A nanobody against a gammaproteobacterial MPN domain protein

The starting design is a nanobody (VHH) of 120 residues that sits across the helices and a neighbouring strand of its target, an MPN domain-containing protein from Gammaproteobacteria. All structures and outcomes here are model predictions, and none has been checked by experiment.

Target sequence: MAFTSTQAARDWLKLKMAGLEREEFIVLYLNQQNQLIAHETLFTGTINSTEVHPREVVKRALYFNAAAVIIAHNHPSGDPTPSQADKTITLRLMQALALVDIHLLDHLVVGGMEIVSFAERGWL

Starting nanobody: QVQLQESGGGSVQAGGSLRLSCVASGSIFNIIAMDWYRQAPGKQRELVAGISSGGTTTYGDFVKGRFTISRDNAKNTVYLQMDSLKPEDTAVYYCAALQQLSPTDFALYWGHGTQVTVSS

Folding the sequences together gives this model.
């Protein structure tokens, strides 16, 4: 299952994030049927393990009664290649969410007109 | 199919206010986001504001607190209240809606746009 398998979803995400001057970290909350029920920006600025707080992601996922989440952030540089920090925070978030029975389905990195999916790359 | 109709555009002096409306009609089930974008001549379309079905909002960086998006579910309408307008806000403003048709299938719809012109 991939949020980005439909061009409309990819176009929406690119339009939402590609022009941002700062890194923004959004969370997409899904129900048991993988229907998107809410989304929000949780963090802005440098996205790394000291600035992205699993506690906050868990709190918000529980607030929305989410069964799964997809996370996304942008690289203002236009290069969608995930950094080591991106990979590290993805693992941390996956582990934290799993403890409360919430599945991290994907991490999407938006750079310019491109999106890199952790799930498509086999990293999740 | 979903149809989106914008209204409320026009001309205003710098410092003024406008309120844009976007009415959704047709097969409007599972609209998970409704957003406002703008496009000035020679520029790329950029996010102004968005609101999810759950009520969470986002704003483009240039907004800096001057605009407020809101929704009236009974009327299937989203609004963009635009205050403290500047000449650089001059653009065509488009409403967009993201509809989830199935767990893996989405459609993105656009309105025809409404012109906003801010004179100095």

Numbering is sequential along each chain rather than by an antibody scheme, and mutations are always in the nanobody. Its A33, L98 and L108 surround target W12, to which its D35 makes a hydrogen bond. CDR2 follows the target strand at I37 to E40. In CDR3, Q100 reaches the target loop at N34 to L36, and F106 rests on F3, T6 and A9. Framework residues Y37 and W110 cover target L15.

1. What happens with I to V at position 32 and G to S at position 54? Predicted affinity rises sharply. In CDR1, V32 keeps the contact that isoleucine had with target L36. In CDR2, glycine only grazed target I37, whereas serine hydrogen-bonds to its backbone. That added bond may help hold the loop against the strand, though the two mutations are not tested separately. Both carry forward.

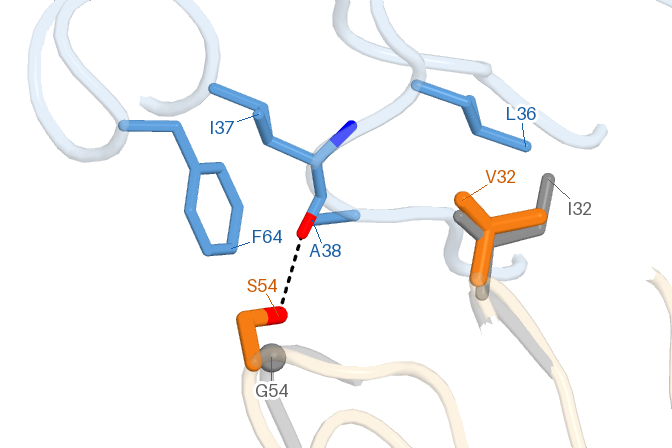
G to S at position 54 and I to V at position 32 near target L36, I37, A38 and F64, with old side chains gray, new ones orange and target residues blue. The close-ups each come from a single predicted structure, whose polar contacts are dashed; a bond that most other predictions lack is treated as absent in the text.

2. How does the design fare with V to Y at position 32, L to F at position 98 and A to M at position 107? It ranks worse than the best design so far, which stays. Y32 reaches beyond target L36 to W12 and I37 through H39, hydrogen-bonding to H39. F98 adds target A8 and A9 to its W12 contact, while M107, like alanine, hardly meets A8. However, nanobody S53 loses its bond to the I37 backbone, so the bulky tyrosine may be displacing CDR2.

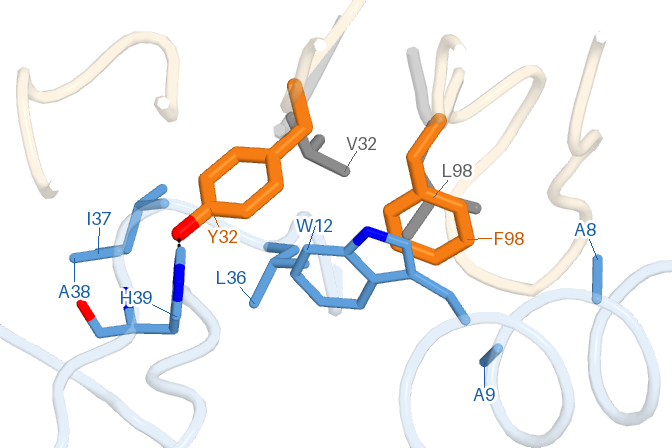
V to Y at position 32 and L to F at position 98, with target A8, A9, W12 and L36 to H39.

3. What follows from S to T at position 52 and S to F at position 54? The pair is predicted to diminish binding greatly, and no reliable pose emerges. S52 lay against target H39, and S54 bonded to the I37 backbone. Phenylalanine cannot make that side-chain bond, and both replacements add bulk where CDR2 may have little room.

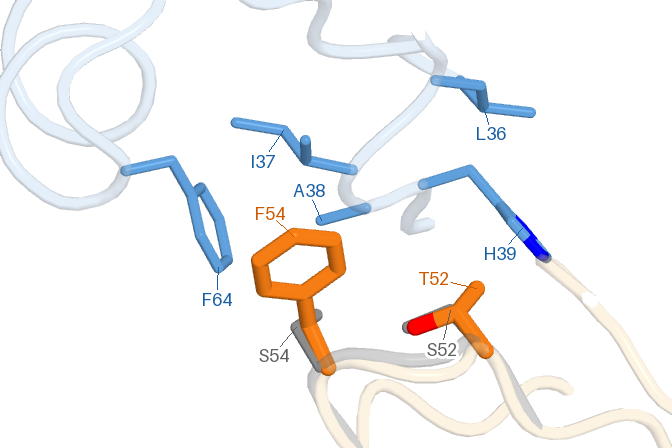
S to F at position 54 and S to T at position 52, overlaid on the earlier pose near target L36 to H39 and F64.

4. What about D to P at position 35 with P to A at position 103? This variant ranks far worse, and its placement is uncertain. In the best design so far, D35 hydrogen-bonds to target W12 and forms a salt bridge with K16. Proline can do neither and may distort the backbone. P103 only brushed target Q33 and N34, making position 35 the likelier cause.

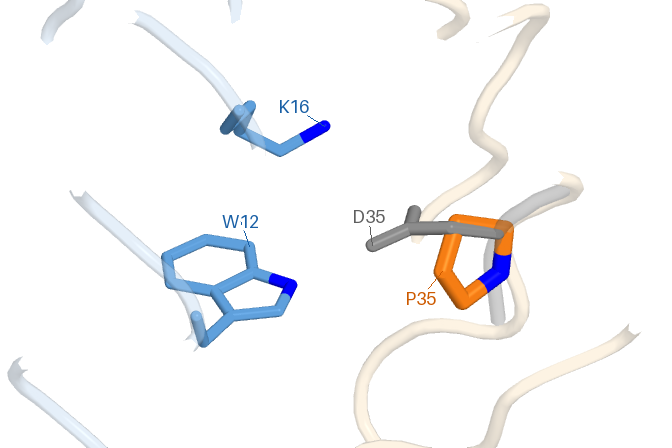
D to P at position 35, overlaid on the earlier pose beside target W12 and K16.

5. How do Q to T at position 100 and A to W at position 107, both in CDR3, affect the design? Predicted affinity falls steeply, with no dependable pose. Q100 lay along target Q35 and hydrogen-bonded to the backbone of N34 and L36, which threonine is probably too short to reach. Tryptophan also puts a large ring where alanine scarcely met target A8.

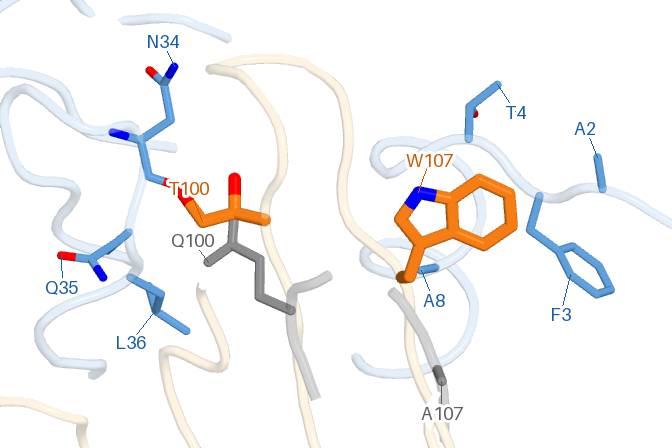
Q to T at position 100 and A to W at position 107, with target F3, A8 and N34 to L36.

6. What comes of G to R at position 50 and S to G at position 52? The variant is predicted to bind much worse and cannot be placed with confidence. G50 sat just within reach of target K16, so arginine would bring bulk and positive charge near a lysine. Glycine at position 52 removes the side chain that met target H39.

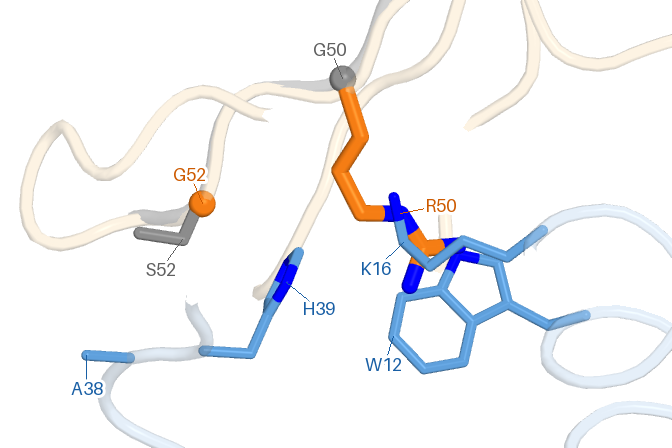
G to R at position 50 and S to G at position 52, overlaid on the earlier pose near target W12, K16, A38 and H39.

7. What is the effect of N to R at position 30, S to A at position 54 and L to F at position 98? Together they are predicted to boost binding. R30 lies against target Q35, which asparagine hardly reached. A54 trades the bond to I37 for nonpolar contact with target A38 and F64. F98 keeps W12 and adds target F3 and A9, plausibly filling this hydrophobic patch more fully than leucine. No single mutation can take the credit, and all three join the best design so far.

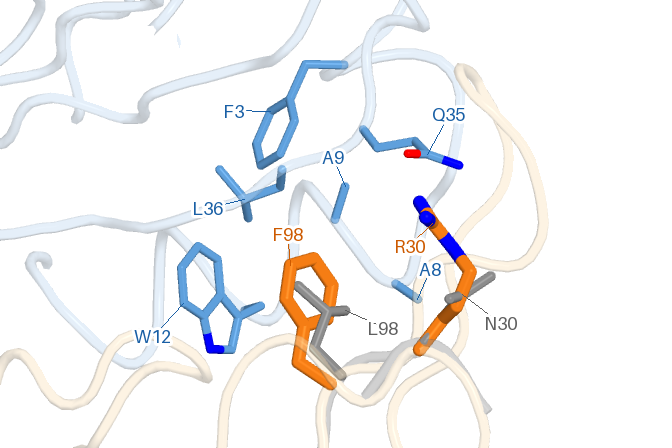
L to F at position 98 and N to R at position 30, with target F3, A9, W12, Q35 and L36.

8. What happens with R to K at position 30, S to N at position 53 and P to L at position 103? The variant ranks far worse and has no trustworthy pose. Lysine keeps the charge of R30, which rested on target Q35. Asparagine may not reproduce the bond from S53 to the target I37 backbone. P103 had little contact with target Q33 and N34, but its rigidity may help shape CDR3.

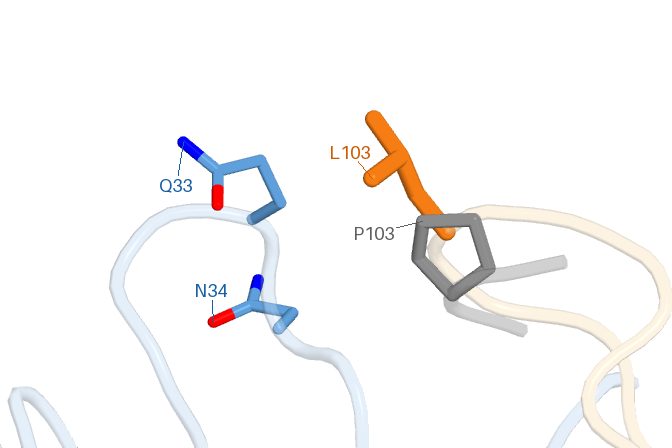
P to L at position 103 beside target Q33 and N34.

9. How does the design respond to R to N at position 30, A to G at position 54 and Q to R at position 100? Predicted affinity drops a long way, and the pose becomes uncertain. The first two restore starting residues, removing side chains that met target Q35, A38 and F64. Arginine is longer than glutamine and its side chain only donates hydrogen bonds, so it may fit the target backbone at N34 and L36 poorly.

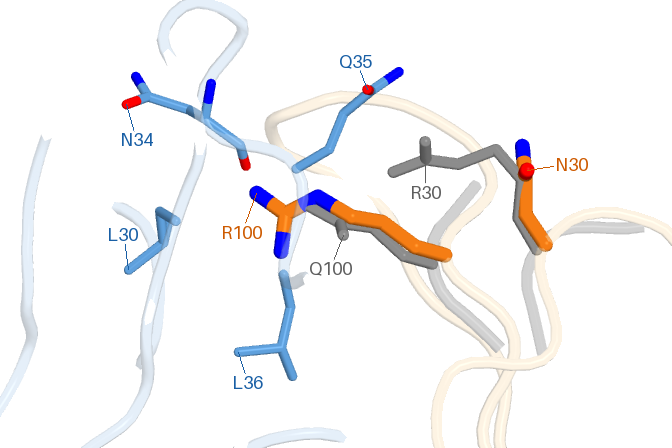
Q to R at position 100 and R to N at position 30, overlaid on the earlier pose near target N34 to L36.

10. What about S to Q at position 52 with F to Y at position 98? These are predicted to diminish binding severely, leaving no clear pose. Glutamine needs more room than S52 occupied against target A38 and H39. Tyrosine adds a hydroxyl to the ring lying among target F3, A9 and W12, where it may lack a partner.

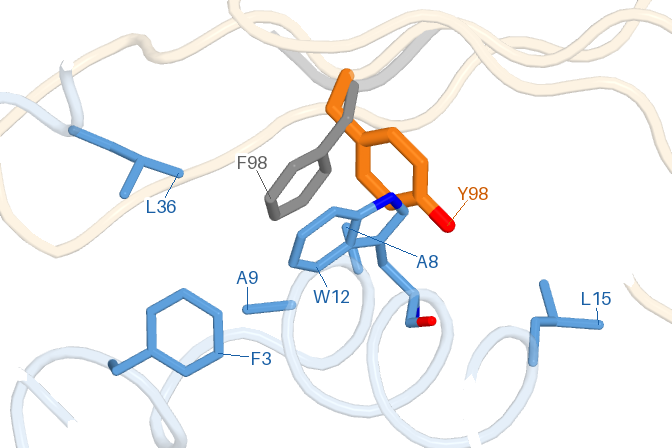
F to Y at position 98, overlaid on the earlier pose among target F3, A9 and W12.

11. What results from A to G at position 54, F to L at position 98 and Q to R at position 100? This combination ranks far worse, without a settled pose. It removes the methyl group on target A38 and F64, the ring on F3, A9 and W12, and the amide bonded to N34 and L36. G54 and L98 both allowed a pose in the starting design, so suspicion falls on R100, shared with variant 9.

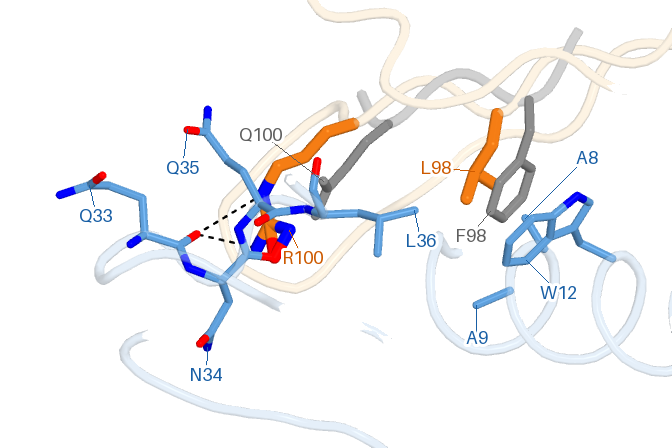
F to L at position 98 and Q to R at position 100, with target A9, W12 and N34 to L36.

12. How do D to A at position 35, F to Y at position 98 and L to I at position 108 fare? Predicted affinity falls heavily, and no pose is convincing. Alanine cannot form the bonds D35 made to target W12 and K16. Y98 makes the neighbouring patch more polar, and isoleucine branches closer to the backbone than L108, which fitted against target A8, D11 and W12. All three could disturb the fit around W12.

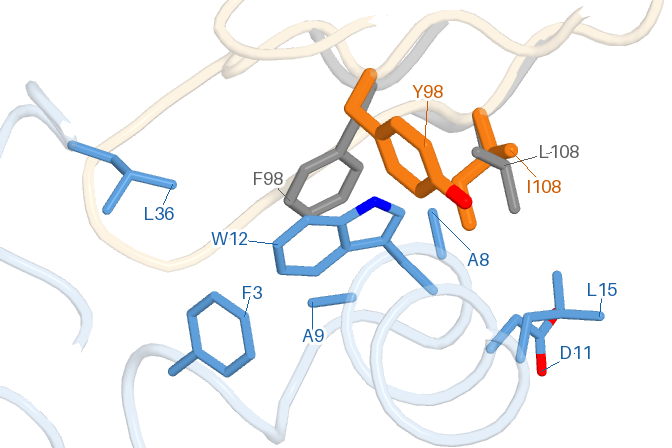
F to Y at position 98 and L to I at position 108, overlaid on the earlier pose near target F3, A8, A9, D11 and W12.

13. What follows from S to F at position 52 and T to R at position 56? The variant is predicted to bind far worse. F52 keeps target A38 and H39 and gains W12 and L36. R56 still meets target F64, but loses threonine's bond to the H39 backbone and sits near the like charge of R60. Nanobody S53 also loses its bond to I37, and A54 leaves A38 and F64. Bulk and repulsion appear to pry CDR2 away from the strand.

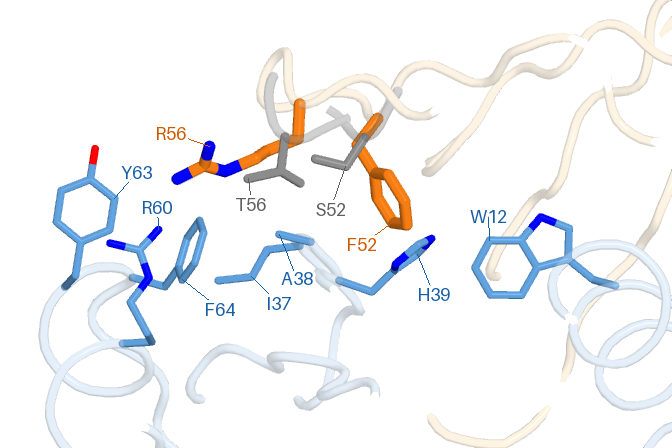
T to R at position 56 and S to F at position 52, with target W12, I37 to H39, R60 and F64.

14. What happens with F to V at position 98, F to Y at position 106 and L to I at position 108? The design ranks much worse and cannot be reliably positioned. F98 and F106 both covered target F3 and A9, with L108 alongside on A8, D11 and W12. Shrinking one residue, adding a hydroxyl to another and reshaping the third probably loosens this hydrophobic cluster.

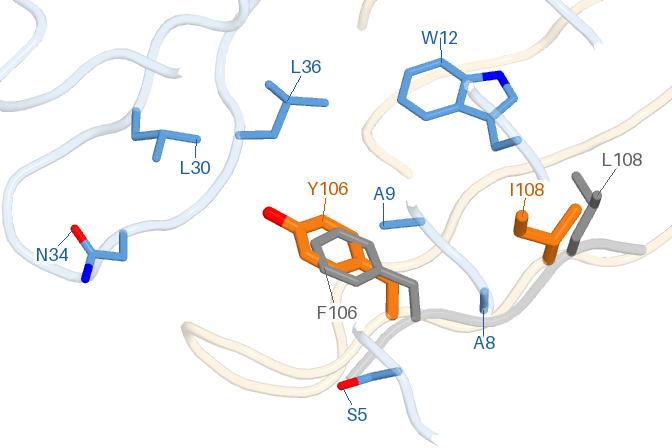
F to Y at position 106 and L to I at position 108, with target S5, A8, A9 and W12.

15. What is the effect of D to R at position 35, T to G at position 56 and F to P at position 98? They are predicted to diminish binding sharply, with the pose left unresolved. Arginine reverses the charge that paired with target K16. Glycine removes the side chain that met the target H39 backbone and F64, and proline replaces the aromatic ring on F3, A9 and W12. Any of these could be responsible.

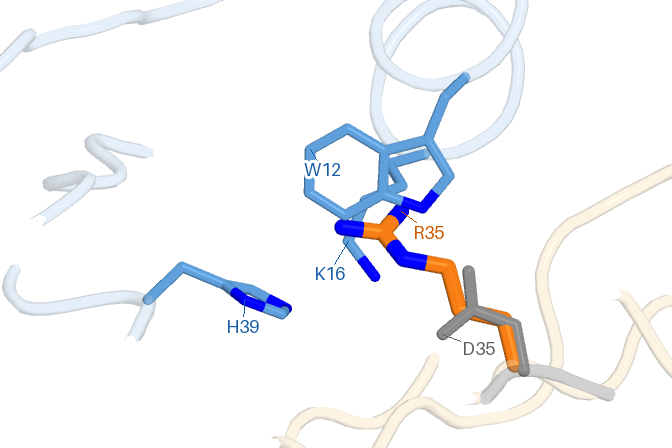
D to R at position 35, overlaid on the earlier pose near target W12, K16 and H39.

16. What about F to I at position 98 with Q to H at position 100? Predicted affinity is much lower, and no firm pose is found. Isoleucine is hydrophobic but offers target F3, A9 and W12 no flat ring. Histidine can hydrogen-bond, yet its rigid ring may miss the target backbone at N34 and L36 that glutamine reached.

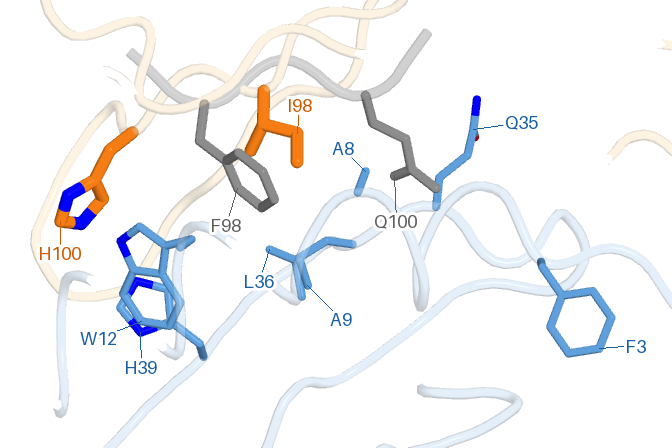
F to I at position 98 and Q to H at position 100, with target F3, A9, W12, Q35 and L36.

17. How does the design fare with F to Y at position 98, Q to N at position 100 and L to I at position 108? It ranks far worse, again lacking a reliable pose. Asparagine keeps the amide but is one carbon shorter, perhaps too short to bridge target N34 and L36. Y98 and I108 alter the residues flanking target W12, as in variant 12. Even chemically similar replacements can be costly in combination.

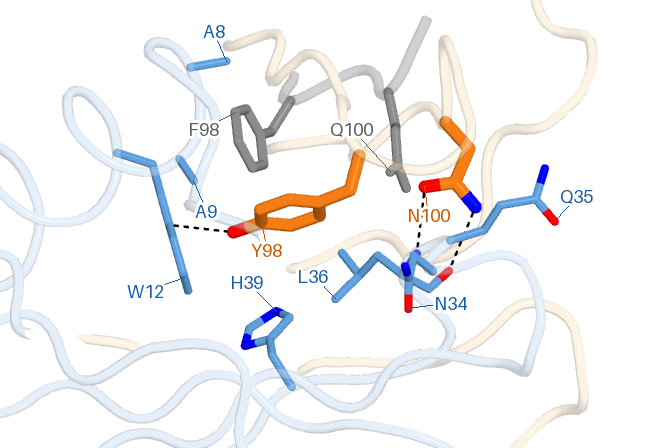
F to Y at position 98 and Q to N at position 100, with target A9, W12 and N34 to L36.

The best design overall is variant 7, which differs from the start by R30, V32, A54 and F98. It ranks far better than the starting design, and its interface is predicted with confidence.

Final nanobody: QVQLQESGGGSVQAGGSLRLSCVASGSIFRIVAMDWYRQAPGKQRELVAGISSAGTTTYGDFVKGRFTISRDNAKNTVYLQMDSLKPEDTAVYYCAAFQQLSPTDFALYWGHGTQVTVSS

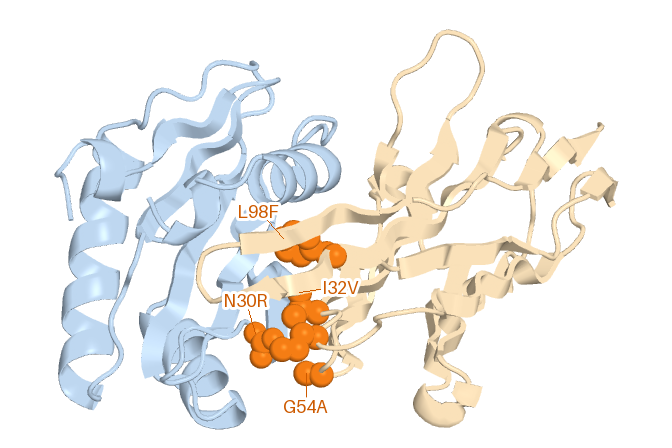
The whole final complex, with the target pale blue, the nanobody pale orange and the side chains that differ from the start as orange spheres.

Since every variant combines mutations, the preferences at single positions are inferences. The predictions favor a hydrophobic surface over target F3, A8, A9, W12 and L15, supplied by nanobody A33, F98, F106 and L108 with framework Y37 and W110. Beside it, they favor aspartate at position 35 to engage target W12 and K16. At the target loop from N34 to L36, they favor glutamine at position 100 for its backbone hydrogen bonds, with R30 and a compact V32 alongside. Along the strand from I37 to H39, they favor small CDR2 residues: serine at 52 and 53, alanine or serine at 54, and threonine at 56.

The predictions argue against large rings at positions 32, 52 and 54, positive charge facing target K16 or R60, tyrosine or branching near the backbone in the CDR3 hydrophobic cluster, and replacing D35 or Q100. Above all, they favor keeping the hydrogen bonds from S53, T56 and Q100 to the target backbone over gaining contact through bulk.